# Mutating a helical minibinder against peptidyl-prolyl cis-trans isomerase-like 3

The surface that this binder covered on peptidyl-prolyl cis-trans isomerase-like 3, a member of the cyclophilin family, was built largely from loops, with contributions from strands and a helix. It offered an alanine-glycine-proline stretch to lie against, a nonpolar patch beside a histidine, and several positively charged side chains. The binder, a miniprotein of 81 residues, met this surface with its first two helices.

Target sequence: MSVTLHTNVGDIKVEVFCDATPRAAENFLGHCAAGTYNDVKWHRNIKSFMIQTGDPTGTGKGGQSIWGKPFADEIRSSLKFDRRGIVACANAGPDTNKSQFFITYAKQPHLDGKYTIIGKVIDGAEDGGTLDAMEAIPVDAKNRPTSEIRMTGVTVHANPIAIKAAGK

Starting binder sequence: GRLSIAEMLEIAFELAYENHEILDEDTFMDIIDKAHLLAVAASKEGLTEEELEEIRRALEELIEEARRKVREAIRRARRRQ

Predicted structure:
């Protein structure tokens, strides 16, 4: 299962870990399919660390899960922040996942065990690709891009979620 | 000896995470964001001893600030019980 995040600076293709983190995957894919992320800013960008998005209000304090309430973490020992291009739920402490997510620019082992990993970038993380273009965009004192970075749409590339969500 | 940068980072994260229910969201996120920025700074290659010491001092300050905020939050929570 994969999606393409279309942005004003390029595309990012994400493989979604539907088996390892099934609730987080369902939430992410549900928002992708519902258009929740259309025209949403990447509101927090920190060079050598990560870029964050998924707040329809654009403020960094908004967003909600597809169920209307925060949901539990899905921490897996097999999933680690060990490379560039890890996609994970943002949170405000344990079990507070909503709609916001981030993509790492480099390995971040201090995040292990604290954030639910939902997928990985499979296209766009290469040298000269979309993540490089994002990382190069200057930010203000609060790490907000000074040139807007925005999702222009999301393409979902199949629906294995419906089959697996049938309860196994 | 003294605590490693990794150990100090873990203390800062634990102070916020273990107390997230009594910290207001802005205070929690402020501590977490500062800890993340220091973790990123500490992960760079080729840091001089001076740069490492600056990071260490910033972590000591963050831990002290976080402890103060947690103590204040605990006092407020006890008054409401």
């Amino acid at each position: 299962m994969s999606v393409t995040l279309h942005t004003n600076v390029g595309d990012i293709k994400v493989e979604v870990f539907c088996d390892a983190t099934p609730r987080a995957a369902e939430n992410f894919l549900g928002h992708c399919a519902a258009g929740t992320y259309n025209d949403v800013k990447w509101h927090r960008n920190i060079k050598s660390f990560m870029i964050q998005t998924g707040d329809p209000t654009g403020t960094g304090k908004g967003g909600q899960s597809i169920w209307g309430k925060p949901f539990a973490d899905e921490i897996r020992s097999s999933l680690k922040f060990d490379r560039r291009g890890i996609v994970a739920c943002a949170n405000a402490g344990p079990d507070t996942n909503k709609s916001q997510f981030f993509i790492t620019y480099a390995k971040q082992p201090h995040l292990d065990g604290k954030y639910t990993i939902i997928g990985k970038v499979i296209d766009g993380a290469e040298d000269g690709g979309t993540l490089d273009a994002m990382e190069a965009i200057p930010v203000d004192a609060k790490n907000r891009p000074t040139s807007e970075i925005r999702m222009t749409g999301v393409t979902v590339h199949a629906n294995p979620i419906a089959i697996k969500a049938a309860g196994k | 000896g003294r605590l490693s940068i990794a150990e100090m980072l873990e203390i800062a994260f634990e102070l916020a995470y273990e107390n997230h229910e009594i910290l207001d969201e802005d205070t929690f996120m402020d501590i977490i964001d500062k800890a993340h920025l220091l973790a990123v700074a500490a992960s760079k290659e080729g840091l001089t001893e001076e740069e490492l010491e600056e990071i260490r001092r910033a972590l000591e300050e963050l831990i002290e600030e976080a402890r103060r905020k947690v103590r204040e939050a605990i006092r407020r929570a006890r008054r409401r019980q």

Every structure and every judgment about binding here came from computation, with nothing measured in an experiment.

In the starting model, the binder's first helix placed Glu10 in a salt bridge with target Lys114, while Phe13, Tyr17 and His20 lay along the target from His110 and Lys114 to Pro94. On the second helix, Glu25 and Phe28 rested on the target loop around Ala92, and Asp26 and Asp33 paired with target Lys61 and Arg44, respectively. Farther along, binder His36, Leu37, Ala39 and Val40 covered the patch formed by target Ile46, Ser48, Phe49, His110 and Leu111.

Each step mutated the working design, meaning the best-scoring sequence up to that point, and was judged against it.

## Step 1: Glu14Asp/Tyr17Phe

The double mutation Glu14Asp/Tyr17Phe, on the first helix, scored above the starting design. Binder Glu14 had made no lasting contact with the target, whereas the shorter Asp14 formed a salt bridge with target Lys114. Binder Tyr17 had packed against target Pro94 and Lys114 and hydrogen-bonded to Tyr115. Without the hydroxyl, Phe17 gave up that bond and nestled among target Asn91, Gly93, Pro94, Lys114 and Tyr115.

Either the new charge pair or the broader packing could have helped, and this step alone could not separate them. Both mutations were carried into the working design.

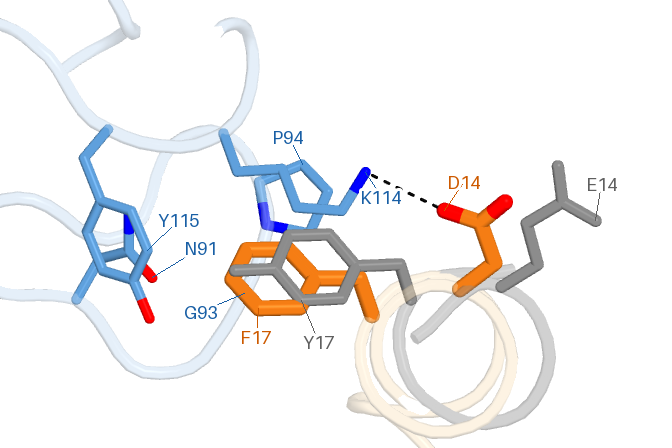
Glu14Asp/Tyr17Phe, with the old side chains in gray, the new ones in orange, and target Asn91, Gly93, Pro94, Lys114 and Tyr115 in blue. In every panel, a dashed line is a polar contact in that particular model; a bond that most other predictions lack is treated as absent in the text.

## Step 2: His20Arg

His20Arg, one turn farther along the first helix, scored below the working design. The histidine had rested on target Gly93 and Pro94, but the arginine found no stable partner, and the binder shifted on the surface. In the new position, binder Phe17 touched target Ala92, binder Glu25 touched target Lys61, and binder Asp26 paired with target Lys142.

In exchange, binder Phe13 and Asp14 lost their hold on target Lys114, and Phe17 left target Pro94. A long, charged side chain probably fitted this loop less well than a compact ring. His20 was retained.

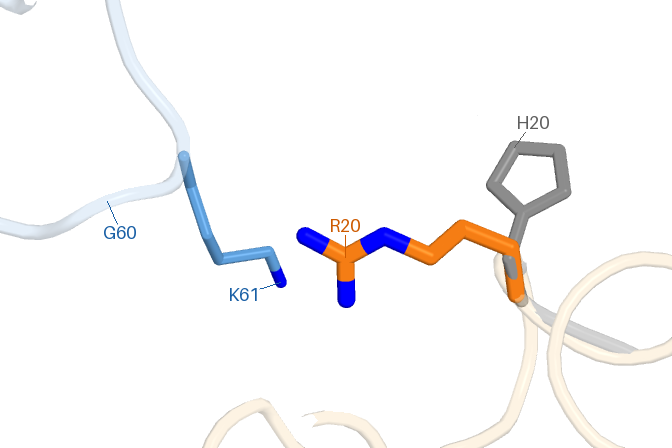
His20Arg, with the old binder superimposed on the new pose and target Gly60 and Lys61 drawn.

## Step 3: His36Tyr

On the second helix, His36Tyr also scored below the working design and was discarded. Binder His36 had packed against target Phe49 and Leu111 while hydrogen-bonding to target His110. Tyrosine preserved the packing but lost the bond. Its hydroxyl lay much farther from the backbone than the histidine nitrogens had, which suggested that this position needed a polar group at shorter reach.

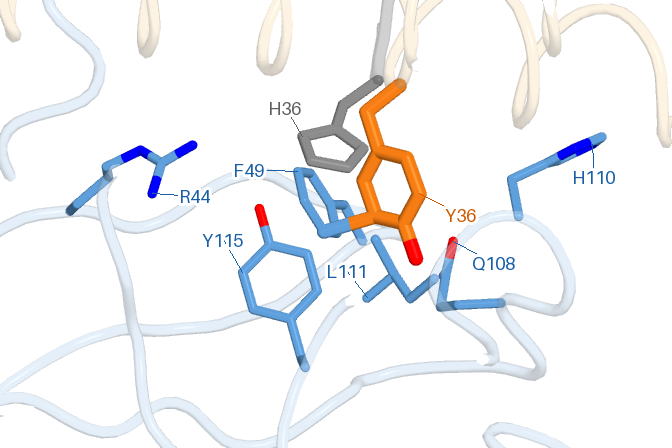
His36Tyr among target Arg44, Phe49, Gln108, His110, Leu111 and Tyr115.

## Step 4: His20Gln

With His20Gln, the binder scored far below the working design. It could no longer be placed on the target with confidence, so there were no reliable new contacts to compare with those of histidine on target Gly93 and Pro94. Glutamine offered similar hydrogen-bonding groups but no ring, and the loss of that flat face may have mattered. The mutation was dropped.

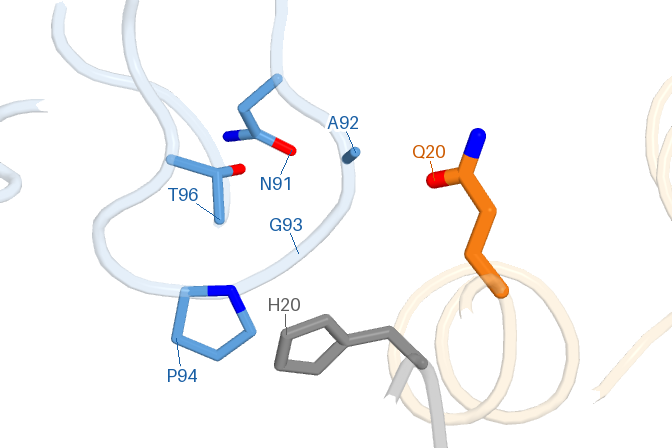
His20Gln beside target Asn91, Ala92, Gly93, Pro94 and Thr96.

## Step 5: Phe17Tyr

Phe17Tyr, which restored the original residue while keeping Asp14, scored below the working design. Tyrosine still lay against target Gly93, Pro94 and Lys114, and it hydrogen-bonded to the Lys114 backbone. However, it no longer packed against target Asn91 or Tyr115, and the bond between binder His36 and target His110 disappeared.

This reversal isolated position 17 and showed that phenylalanine was preferred in its own right, at least alongside Asp14. Accommodating the hydroxyl apparently cost more than its hydrogen bond returned, so Phe17 stayed.

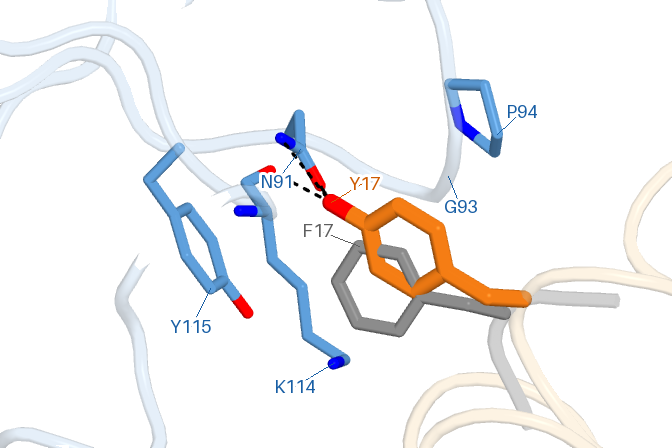
Phe17Tyr with target Asn91, Gly93, Pro94, Lys114 and Tyr115.

## Step 6: His20Val

The His20Val variant scored below the working design and was set aside. Valine kept the contact with target Pro94 but lost the one with Gly93. Together with the arginine and glutamine results, this suggested that the histidine ring covered the glycine-proline stretch in a way that neither a flexible polar chain nor a small branched one could match.

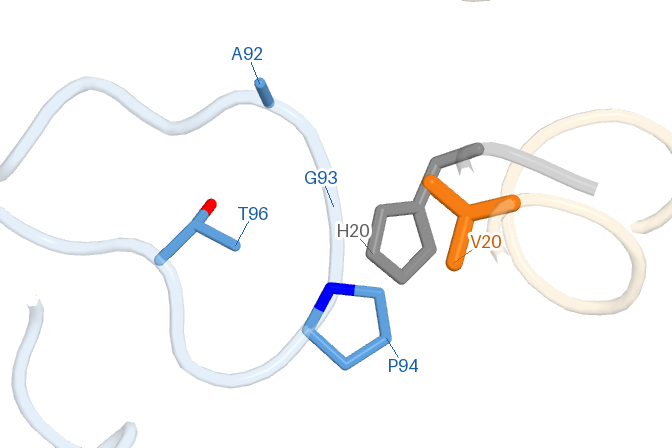
His20Val next to target Ala92, Gly93, Pro94 and Thr96.

## Step 7: Asp33Asn

Asp33Asn, on the second helix, scored about level with the working design. The aspartate's salt bridge to target Arg44 became a hydrogen bond from the similarly shaped, neutral asparagine. The charge therefore seemed to add little, perhaps because its attraction was offset by the cost of drawing charged groups out of water. With nothing gained, Asp33 remained.

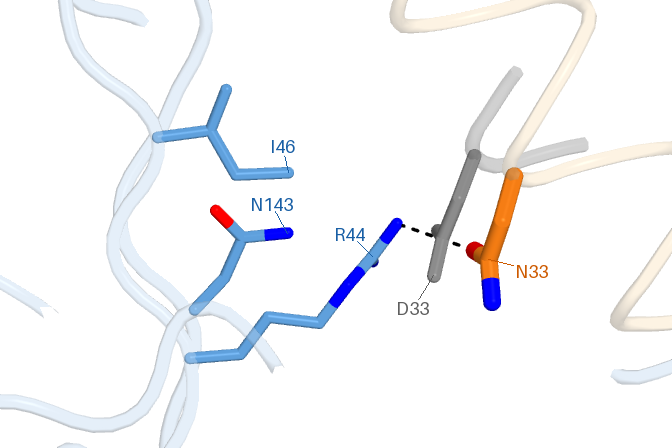
Asp33Asn near target Arg44, Ile46 and Asn143.

## Step 8: Val40Asn

Val40Asn brought the score below that of the working design. Binder Val40, on the second helix, had touched both Ser48 and Phe49 of the target, and asparagine held on to Ser48 alone. A polar amide was plausibly a poorer neighbor for the phenyl ring than valine's methyl groups had been. Valine was kept.

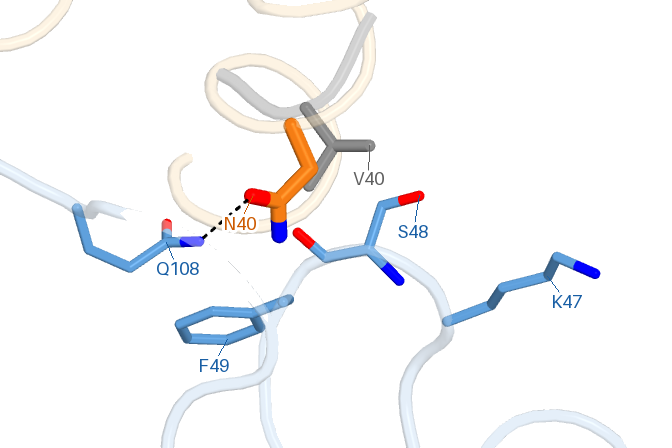
Val40Asn with target Lys47, Ser48, Phe49 and Gln108.

## Step 9: Ala39Tyr

After Ala39Tyr, the binder scored roughly the same as the working design. Both residues packed against target His110 from the second helix, and the much larger tyrosine picked up no further partner. The position appeared to have room for bulk without rewarding it, and the mutation was not adopted.

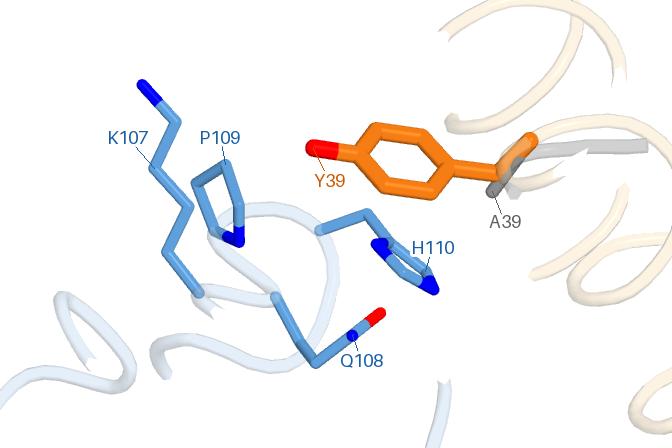
Ala39Tyr alongside target Lys107, Gln108, Pro109 and His110.

## Step 10: Phe17Leu

Phe17Leu scored far below the working design and was rejected. Phenylalanine had spanned the space between the target's Asn91 to Pro94 loop and its Lys114 and Tyr115, whereas the leucine variant yielded no trustworthy bound arrangement. Since leucine was also nonpolar, hydrophobicity alone seemed insufficient here, and the ring's size and flatness were the likelier requirements.

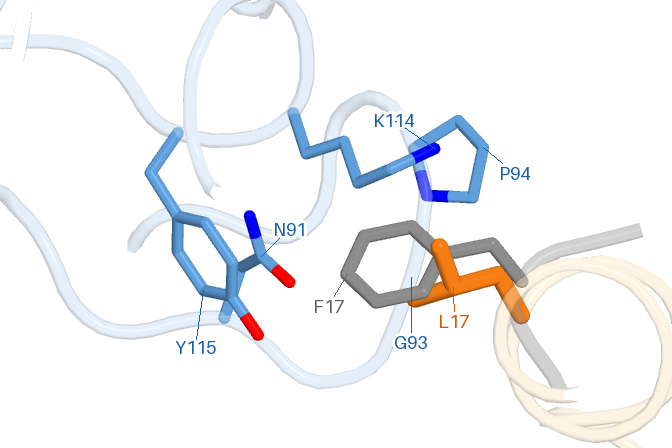
Phe17Leu amid target Asn91, Gly93, Pro94, Lys114 and Tyr115.

## Step 11: Phe13Glu/Val40Ala

Changing both helices at once with Phe13Glu/Val40Ala gave a score far below the working design's. Binder Phe13 had leaned on target His110 and Lys114, and binder Val40 on target Ser48 and Phe49. Afterward, the modelled complex was too uncertain for contacts to be read.

One mutation replaced an aromatic ring with a charge and the other shortened a nonpolar side chain, so either could have removed useful packing. Neither was tried alone, and neither was carried forward.

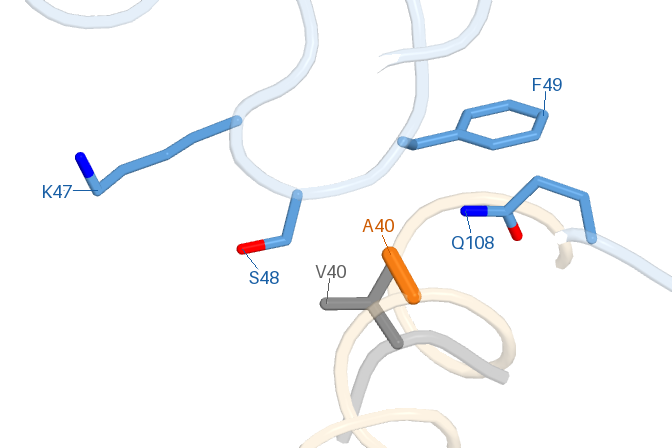
Val40Ala near target Lys47, Ser48, Phe49 and Gln108.

## Step 12: Phe17Ile

Phe17Ile left the binder scoring far below the working design. As with leucine, the ring's contacts around target Pro94 and Tyr115 gave way to a model with no dependable placement. Two differently branched aliphatic residues had now fared much worse than tyrosine, strengthening the inference that this site favored an aromatic ring. Phe17 again stayed.

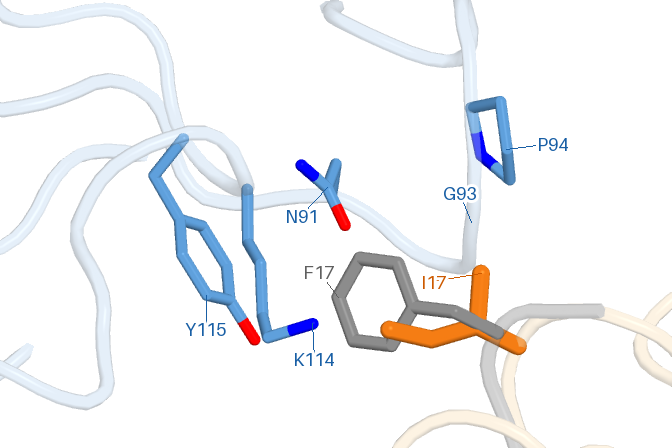
Phe17Ile with target Asn91, Gly93, Pro94, Lys114 and Tyr115.

## Step 13: His36Asn

His36Asn scored far above the working design. Like histidine, asparagine packed against target Phe49 and hydrogen-bonded to target His110, although it no longer touched Leu111. The contacts alone did not explain so large a gain.

One possibility, consistent with the tyrosine result, was that a smaller side chain could make the bond to His110 with less crowding. Asn36 joined Asp14 and Phe17 in the working design.

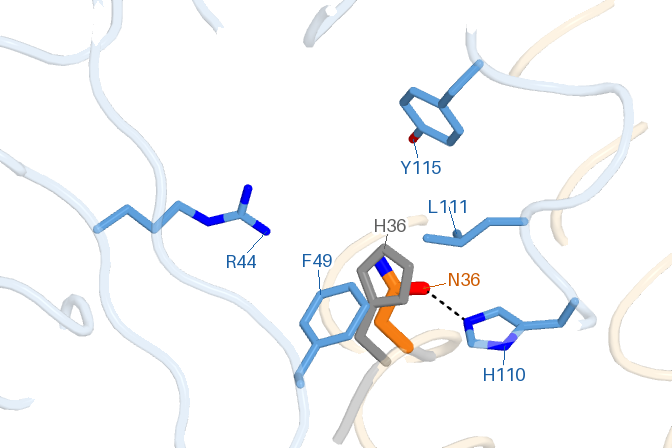
His36Asn among target Arg44, Phe49, His110, Leu111 and Tyr115.

## Step 14: Ser43Ala

Ser43Ala, farther along the second helix, scored above the updated working design. Neither serine nor alanine made a persistent contact with the target, so the interface offered no direct explanation. Alanine's stronger preference for helical structure may have steadied the segment carrying binder Asn36 and Val40. The mutation was kept.

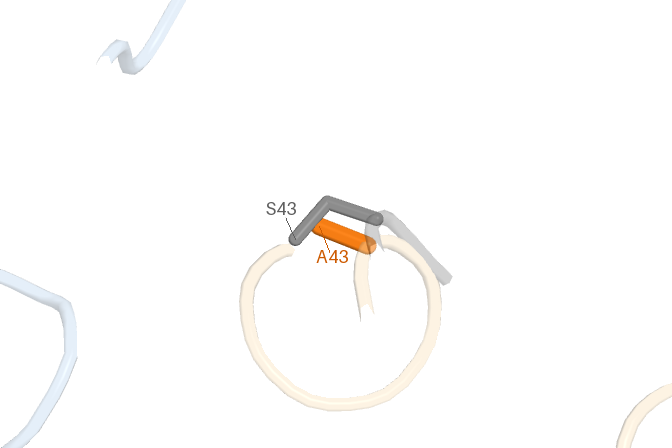
Ser43Ala on the binder, with no target residue close enough to be drawn.

## Step 15: Asp33Leu

Asp33Leu scored about even with the working design. The salt bridge to target Arg44 vanished, and leucine only grazed target Arg44, Ile46 and Asn143, while binder Met29 gained a contact with target Ala92. That contact might have offset a small loss, but the asparagine result had already suggested that the salt bridge was dispensable. Asp33 was left in place.

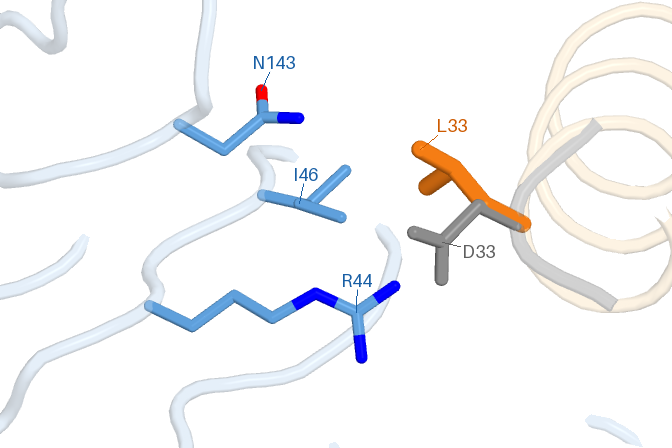
Asp33Leu beside target Arg44, Ile46 and Asn143.

## The final design

The best design overall carried Glu14Asp/Tyr17Phe/His36Asn/Ser43Ala. It scored far above the starting design, and its interface was predicted with confidence.

Final binder sequence: GRLSIAEMLEIAFDLAFENHEILDEDTFMDIIDKANLLAVAAAKEGLTEEELEEIRRALEELIEEARRKVREAIRRARRRQ

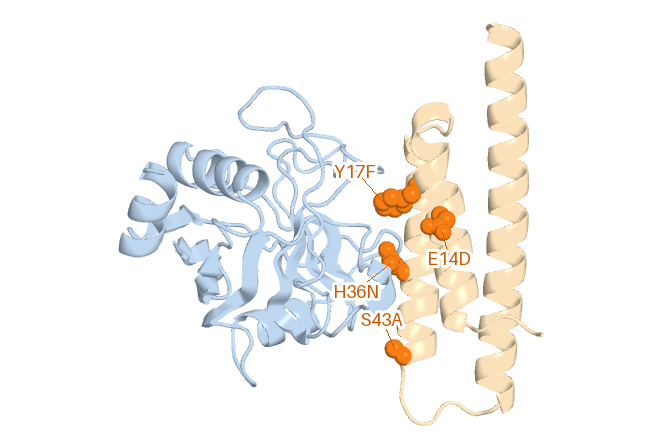
The whole final complex, with the target in pale blue, the binder in pale orange and the side chains that differ from the start as orange spheres.

## What the predictions favored

On the first helix, the predictions favored rings against the target's Gly93 and Pro94. Binder position 17 did best with phenylalanine, less well with tyrosine and very poorly with leucine or isoleucine. Position 20 preferred histidine to arginine, valine and especially glutamine. In the final model, binder Phe13 covered target His110, Leu111 and Lys114, and binder Asp14 paired with that lysine, although neither residue's contribution was isolated.

On the second helix, predicted binding was best with a small polar residue at position 36 that could hydrogen-bond to target His110, and with nonpolar valine at position 40 against target Phe49. Alanine was favored over serine at position 43, away from direct contact. Positions 33 and 39 tolerated the replacements tried but gained nothing from them.

The changes to avoid, according to the predictions, were removing the rings at binder positions 17 and 20, placing a bulky tyrosine at 36, putting a polar amide at 40, and stripping nonpolar surface from 13 and 40 together.